Side-chain swaps in a minibinder for a MIP18 family-like protein

The target is a MIP18 family-like domain-containing protein from Chloroflexota.

Target sequence: MMNETNTEMDYGARPAGMALGADDPLARPSYPIVTPGSPADNIKTALRQVVDPEIGLEVVQLGLIREITLDSDPPEIKMMLTTPFCPYGGWLIQQVKDVSESVAGFTIKVTLLPDLWDPDMMEDPGLLSGW

Starting binder sequence: PLAEIAEVYDEYFDTVLERGGEAQLERMARQMTRRQARRFIRLFEGEAESRAMRLFLDIIRRIFQ

Predicted complex (target, then binder):
Amino acid sequence: MMNETNTEMDYGARPAGMALGADDPLARPSYPIVTPGSPADNIKTALRQVVDPEIGLEVVQLGLIREITLDSDPPEIKMMLTTPFCPYGGWLIQQVKDVSESVAGFTIKVTLLPDLWDPDMMEDPGLLSGW
Amino acid sequence: PLAEIAEVYDEYFDTVLERGGEAQLERMARQMTRRQARRFIRLFEGEAESRAMRLFLDIIRRIFQ
Repeated sequence: MMNETNTEMDYGARPAGMALGADDPLARPSYPIVTPGSPADNIKTALRQVVDPEIGLEVVQLGLIREITLDSDPPEIKMMLTTPFCPYGGWLIQQVKDVSESVAGFTIKVTLLPDLWDPDMMEDPGLLSGW
Repeated sequence: PLAEIAEVYDEYFDTVLERGGEAQLERMARQMTRRQARRFIRLFEGEAESRAMRLFLDIIRRIFQ
């Protein structure tokens, strides 16, 4: 990934509306990457109601929802926990499953990924600092 | 319920064992606090179906007695 320096950088002088390869390399991704307005986006939006009790932030902000794949058999959500030993891990998994299935209207498999969580996965890591 | 959650963790620990072996399970266990280990054992000791999950529980029992 190219240099990630600051989420609020203003490069000045760039005209609005120009076809400049619209992707901003300094923009922080919001995981999972979904097509706006799609069923996966509806699920992603609903999942923002699921709050990690240890941190007090919702699972999409934390970057814990890694992938939503609804065209697989079974449909699947891949997620992480901030620590694999979180005492609320089972509850979080169940909440993700319940909320997602409620929006989707069908059963969804939830898979827990073995990767380590890092604050850089968050939409705004600054929410953990400044306190 | 707990049985469904245990299946998620069974698959998780199978993947951890496959990728990093028993040594990886031990490194994970040594990062736990005693309180975390006790809670984890209480939640899963009756629900562990996979060899990897049972191995992990044995490791944390040994470390945290």

Every structure and binding outcome here comes from a computed model of the complex, and none is measured.

Step 1. With M28R/R39H, predicted binding rises over that of the starting design. In binder helix 2, Arg28 keeps methionine's contact with target Phe85 and adds a hydrogen bond to the backbone of target Pro114. In helix 3, His39 rests on target Pro87, as arginine does. Binder Tyr9 also gains a hydrogen bond to the target's Pro84 backbone, and binder Phe13 meets Phe85. Neither swap can take the credit alone, and both enter the current lead.

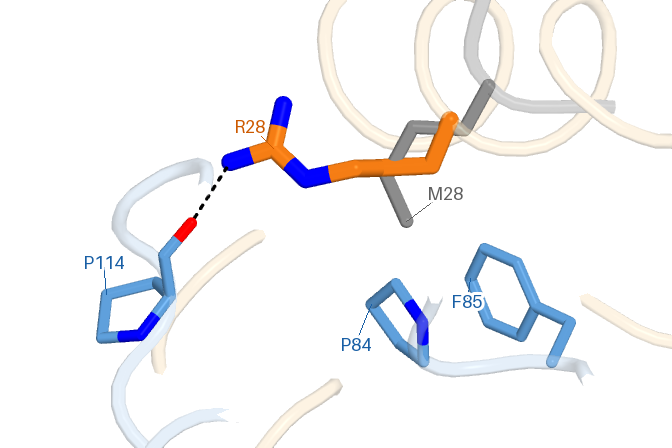
M28R near target Pro84, Phe85 and Pro114, with the old side chain in gray, the new one in orange and target residues in blue. Dashes in these pictures mark polar contacts in a single prediction; the description keeps to bonds found in a majority of the models.

Step 2. I5N pushes modelled binding downward, so Ile5 stays. This helix 1 residue lies against Gly90, Ile93 and Gln94 of a target helix. Asparagine still touches Ile93 and forms hydrogen bonds to Gln94 and the Gly90 backbone. Those bonds probably fail to repay the cost of stripping water from an amide and giving up nonpolar surface.

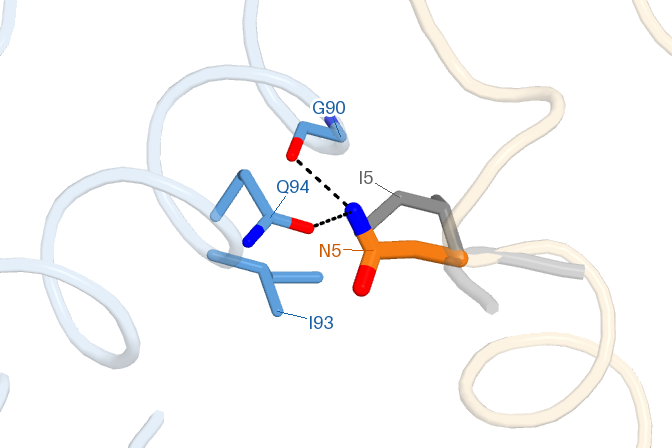
I5N beside target Gly90, Ile93 and Gln94.

Step 3. Against the current lead, Q36E is predicted to bind more strongly, and it is kept. Gln36 in binder helix 3 only grazes target Phe85 and Cys86, whereas glutamate settles against Phe85. Binder Ile5 meanwhile loses touch with target Gln94. The closer fit to the Phe85 loop may help, but no salt bridge appears to explain a preference for the charge.

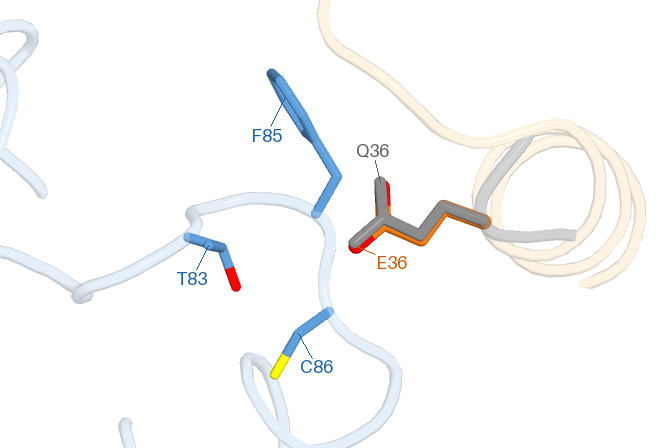
Q36E beside target Thr83, Phe85 and Cys86.

Step 4. Given I5V, computed binding stays about level, and the current lead is unchanged. Valine, one carbon shorter, reaches target Gly90 but no longer Ile93. Binder Val8 picks up target Leu112, which may offset the loss.

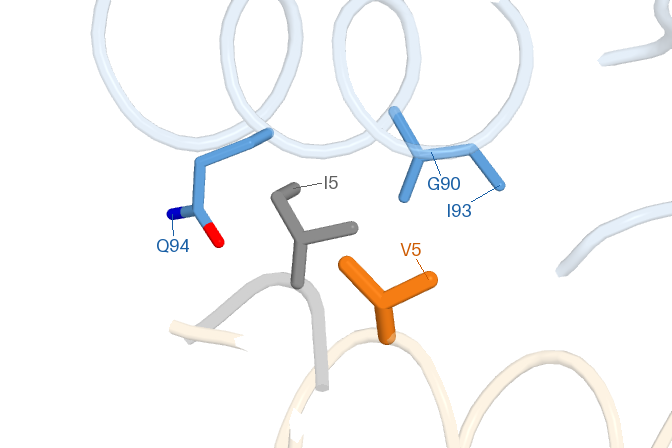
I5V with target Gly90, Ile93 and Gln94.

Step 5. I60L sends predicted binding downward and is set aside. Neither side chain at this helix 4 position makes lasting contact with the target. Elsewhere, binder Glu36 comes off target Phe85 while binder Ile5 regains target Gln94. The effect is presumably indirect, perhaps through how the binder's helices fit together, but the contacts do not settle it.

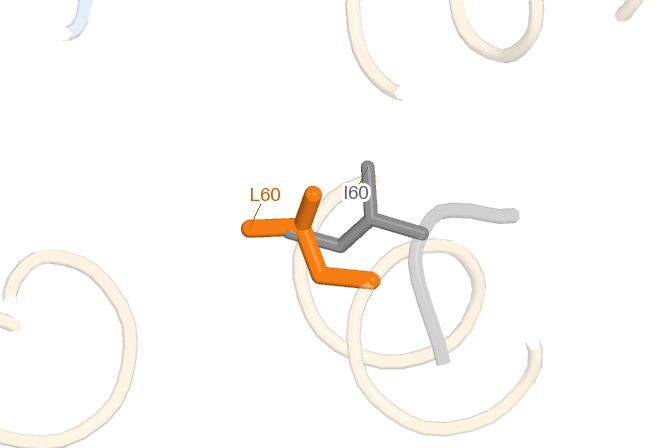
I60L, with no target residue near enough to be drawn.

Step 6. Compared with the current lead, R28Y is modelled as far weaker, so Arg28 remains. Tyrosine preserves both the contact with target Phe85 and the hydrogen bond to the Pro114 backbone. It even adds target Leu116, while binder Val8 gains target Leu112. These contacts do not explain so large a loss. The site may prefer arginine's positive charge or flexibility to a rigid, neutral ring.

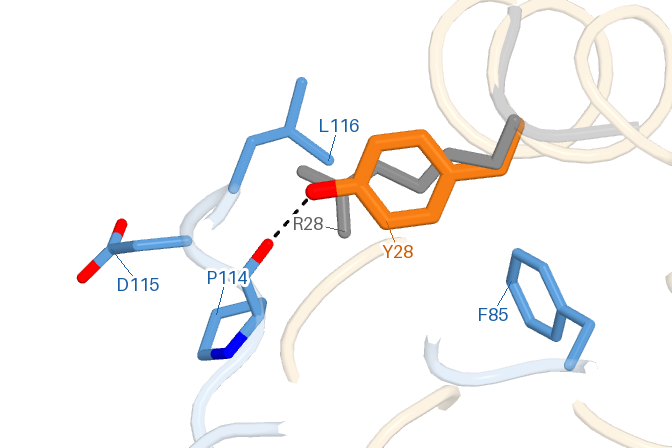
R28Y among target Phe85, Pro114, Asp115 and Leu116.

Step 7. With T15A, expected binding rises, and the swap joins the current lead. Threonine and alanine both touch target Pro114 from helix 1. With alanine in place, binder Val16 also reaches that proline, and binder Arg28 meets target Leu116. A smaller, helix-friendly side chain plausibly lets the binder sit more snugly against this target loop.

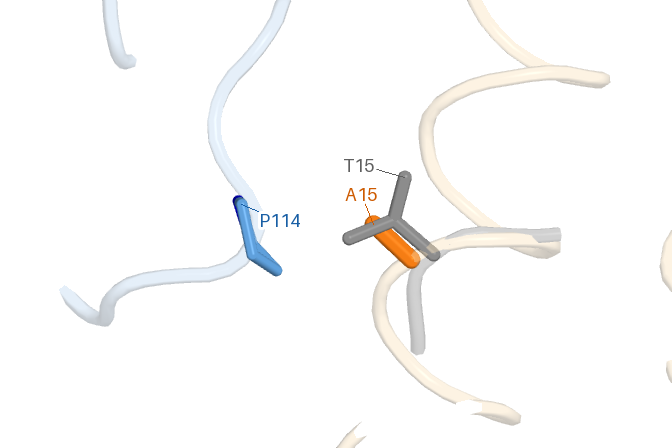
T15A next to target Pro114.

Step 8. R28L moves computed binding downward and is not kept. Leucine holds on to target Phe85 but gives up Leu116 and the hydrogen bond to the Pro114 backbone. It is shorter than arginine and has no side-chain donor. Since tyrosine makes those contacts and still fares badly, the missing charge or altered shape may matter too.

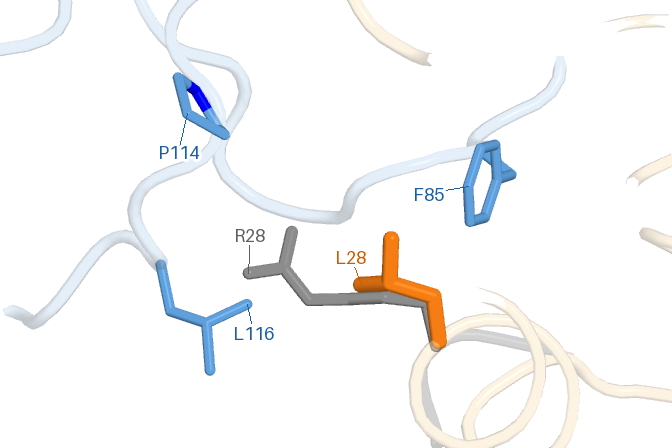
R28L with target Phe85, Pro114 and Leu116.

Step 9. Set against the current lead, I5V/R28L is far weaker in the prediction, and neither swap carries forward. Binder Val5 loses target Ile93, Leu28 again retains only target Phe85, and binder Tyr12 slips off Phe85. The drop exceeds that of R28L alone, which suggests that trimming position 5 costs more once the hold on the target's Pro114 loop is loosened.

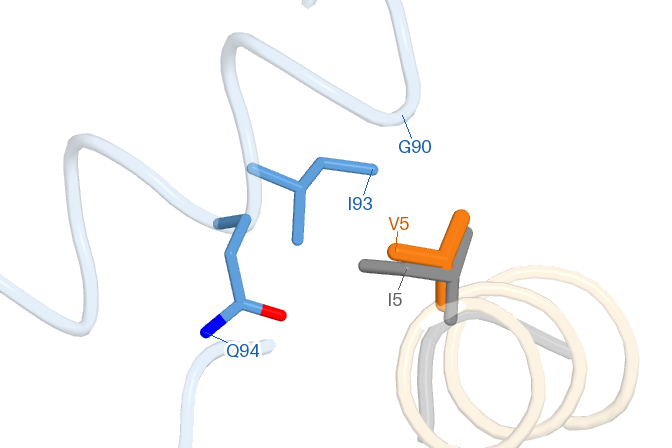
The I5V swap of I5V/R28L, beside target Gly90, Ile93 and Gln94.

Step 10. Given E36Y, modelled binding drops, and Glu36 stays. In the current lead this glutamate only brushes target Phe85 and Cys86. Tyrosine hydrogen bonds to the backbone of both and lies against them and Pro87. The richer contacts leave the loss unexplained, although fitting a bulky ring or removing the negative charge could carry a cost.

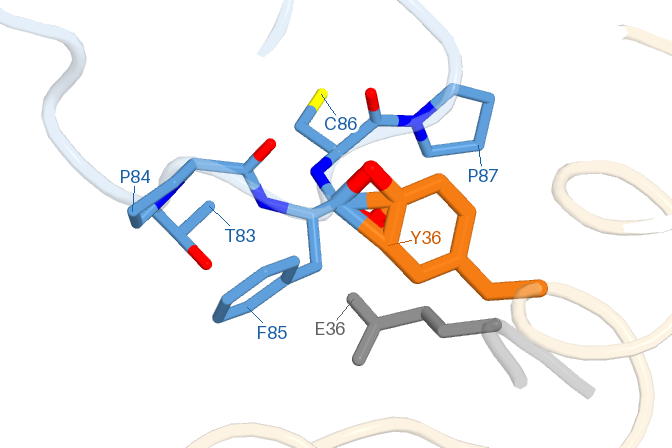
E36Y along the target stretch from Thr83 to Pro87.

Step 11. E18A moves predicted binding essentially nowhere and is not adopted. Neither glutamate nor alanine at this helix 1 position engages the target consistently, so there is probably little at the interface to gain or lose.

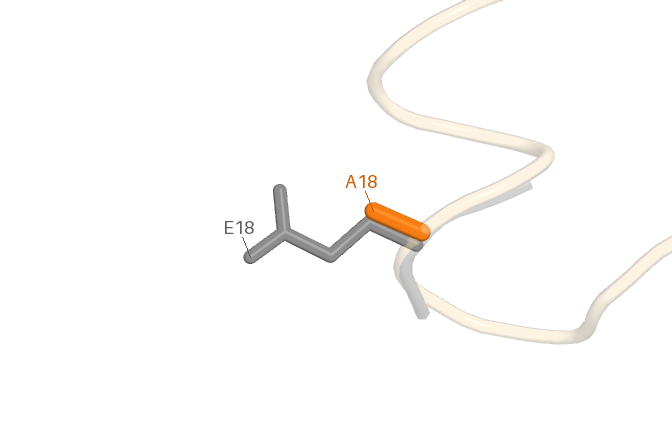
E18A, with no target residue within drawing range.

Step 12. Beside the current lead, L2N/I5V is computed to be roughly equivalent, and the pair is left out. Binder Leu2 has no settled partner on the target, while Asn2 hydrogen bonds to target Gln94. Val5 once more keeps target Gly90 and loses Ile93. The two effects may cancel, or both may simply be small.

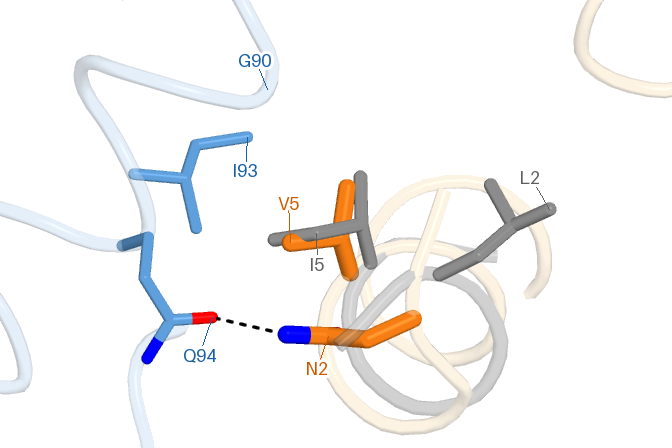
L2N/I5V near target Gly90, Ile93 and Gln94.

Step 13. With F13L, predicted binding rises, and this design becomes the current lead. Leucine in helix 1 touches target Phe85, as phenylalanine does. The differences appear around it, where binder Tyr9 now reaches Phe85 and binder Glu36 meets target Cys86. A smaller hydrophobic side chain may leave the target loop room to nestle among the binder's helices.

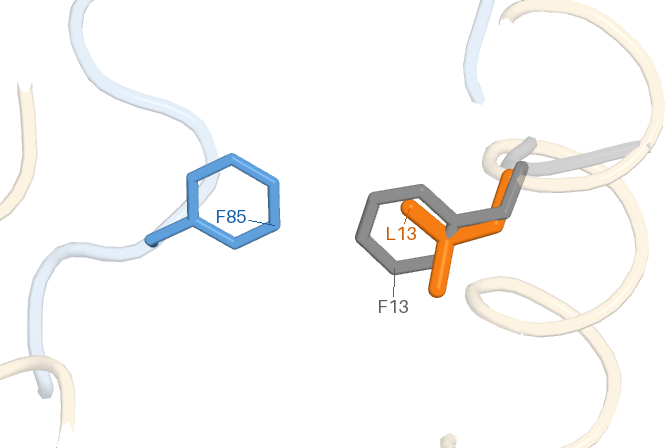
F13L next to target Phe85.

Step 14. Y9E drives expected binding sharply downward and is discarded. Tyr9 in binder helix 1 hydrogen bonds to the target's Pro84 backbone and sits among Pro84, Phe85, Ile93 and Leu112. With glutamate, the binder cannot be placed reliably, so its new contacts are unknown. The likely trouble is that a charged group replaces a broad ring in a largely nonpolar site.

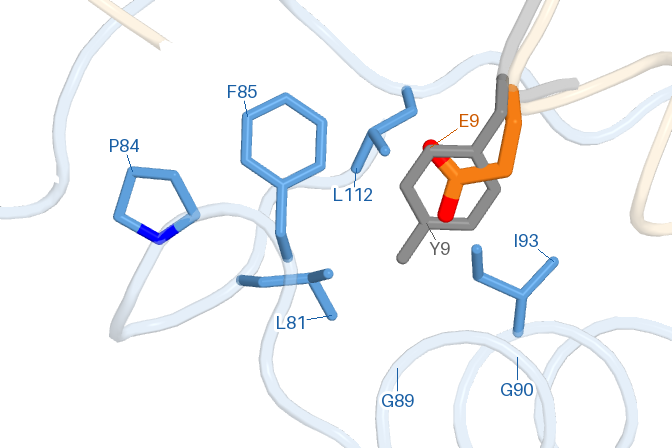
Y9E amid target residues including Pro84, Phe85, Ile93 and Leu112.

Step 15. Relative to the current lead, P1S is modelled as about equivalent, so Pro1 stays. Proline at the binder's N-terminus just skims target Gln94, whereas serine forms a backbone hydrogen bond with it. A bond at a chain end, probably mobile and in competition with water, may be worth little.

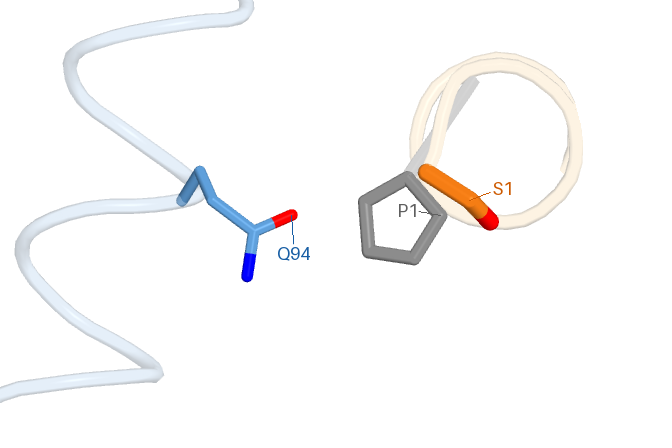
P1S next to target Gln94.

Step 16. Given P1S/E11G, computed binding holds about level, and neither swap is kept. Ser1 repeats its bond to target Gln94, while glycine removes the salt bridge from binder Glu11 to Lys109 on a target strand. Because P1S alone changes little, that salt bridge appears to contribute little as well.

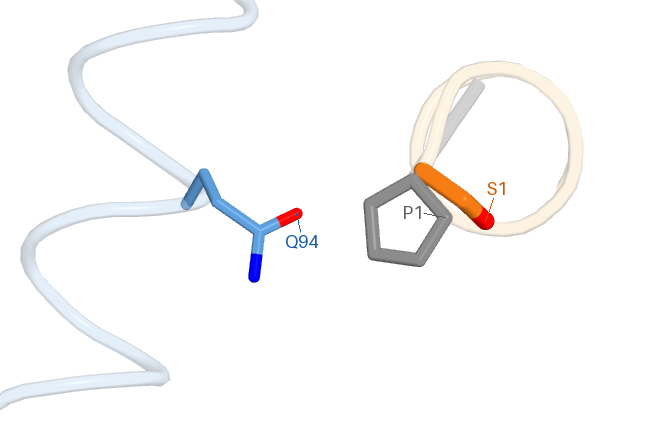
The P1S swap of P1S/E11G, beside target Gln94.

Step 17. I5V, now made on a lead carrying T15A and F13L, leaves predicted binding about where it is, and Ile5 is retained. Isoleucine spans target Gly90, Ile93 and Gln94, while valine touches only Gly90. Taken with I5N, this suggests that nonpolar character matters more here than full reach, at least while binder Arg28 is present.

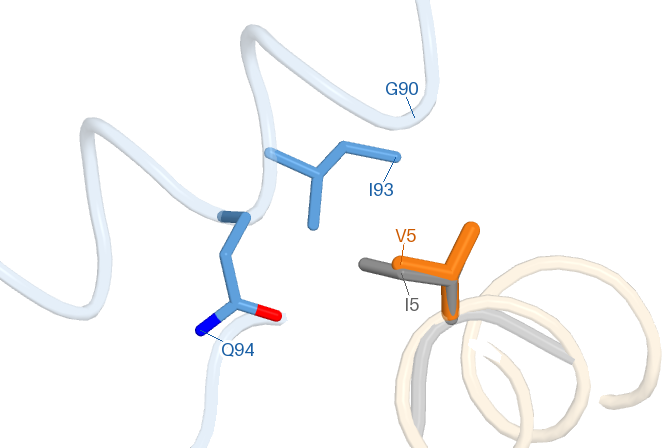
I5V alongside target Gly90, Ile93 and Gln94.

Step 18. Against the current lead, R28W is predicted to be far weaker and is rejected. Tryptophan keeps target Leu116 and adds Phe85, which arginine no longer leans on in this lead. However, the hydrogen bond to the target's Pro114 backbone disappears, and binder Val8 loses target Leu112. As with tyrosine and leucine, nonpolar contact seems a poor substitute for a slender, charged side chain.

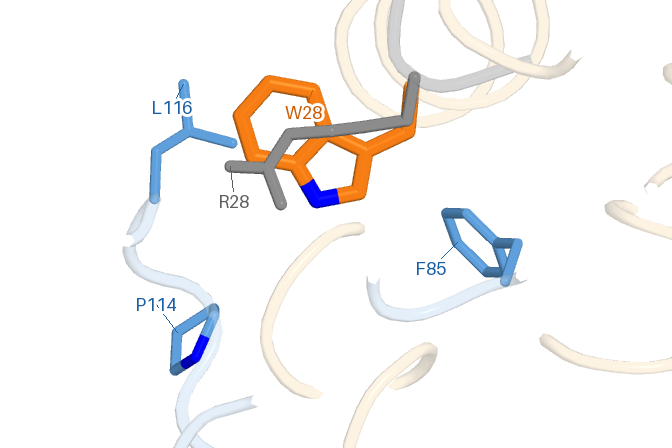
R28W among target Phe85, Pro114 and Leu116.

The best design overall is the lead from step 13, carrying F13L/T15A/M28R/Q36E/R39H. It is predicted to bind far better than the starting design, and its interface is modelled with confidence.

Final binder sequence: PLAEIAEVYDEYLDAVLERGGEAQLERRARQMTRREARHFIRLFEGEAESRAMRLFLDIIRRIFQ

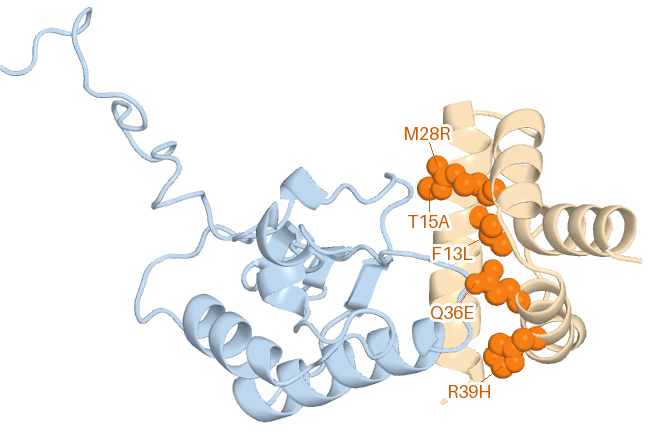
The whole final complex, with the target in pale blue, the binder in pale orange and the side chains of F13L/T15A/M28R/Q36E/R39H as orange spheres.

The predictions favor a binder that surrounds target Phe85 with mostly nonpolar side chains and lays a helix across target Ile93, Leu112 and Pro114. Binder Tyr9 appears central, supplying both an aromatic ring and a hydrogen bond to the target's Pro84 backbone. Binder Tyr12, Met32, Phe40 and Phe56 also line Phe85, and Arg19 forms a salt bridge with target Asp115, though no swap tests these positions.

At binder position 28, arginine is favored over leucine, tyrosine and tryptophan. Modest size does well in helix 1, with leucine at 13, alanine at 15, and isoleucine or valine at 5. Glutamate is preferred to glutamine or tyrosine at 36. His39 covers target Pro87, but its benefit is never separated from that of Arg28. Positions 1, 2, 11 and 18 look tolerant of the swaps tried.

The models argue most strongly against glutamate at binder position 9, aromatic rings at 28, and valine at 5 combined with leucine at 28. They also disfavor asparagine at 5 and, away from the interface, leucine at 60. Extra hydrogen bonds are a poor guide by themselves, since those added to target Gln94 or to the Phe85 and Cys86 backbone come with no predicted gain.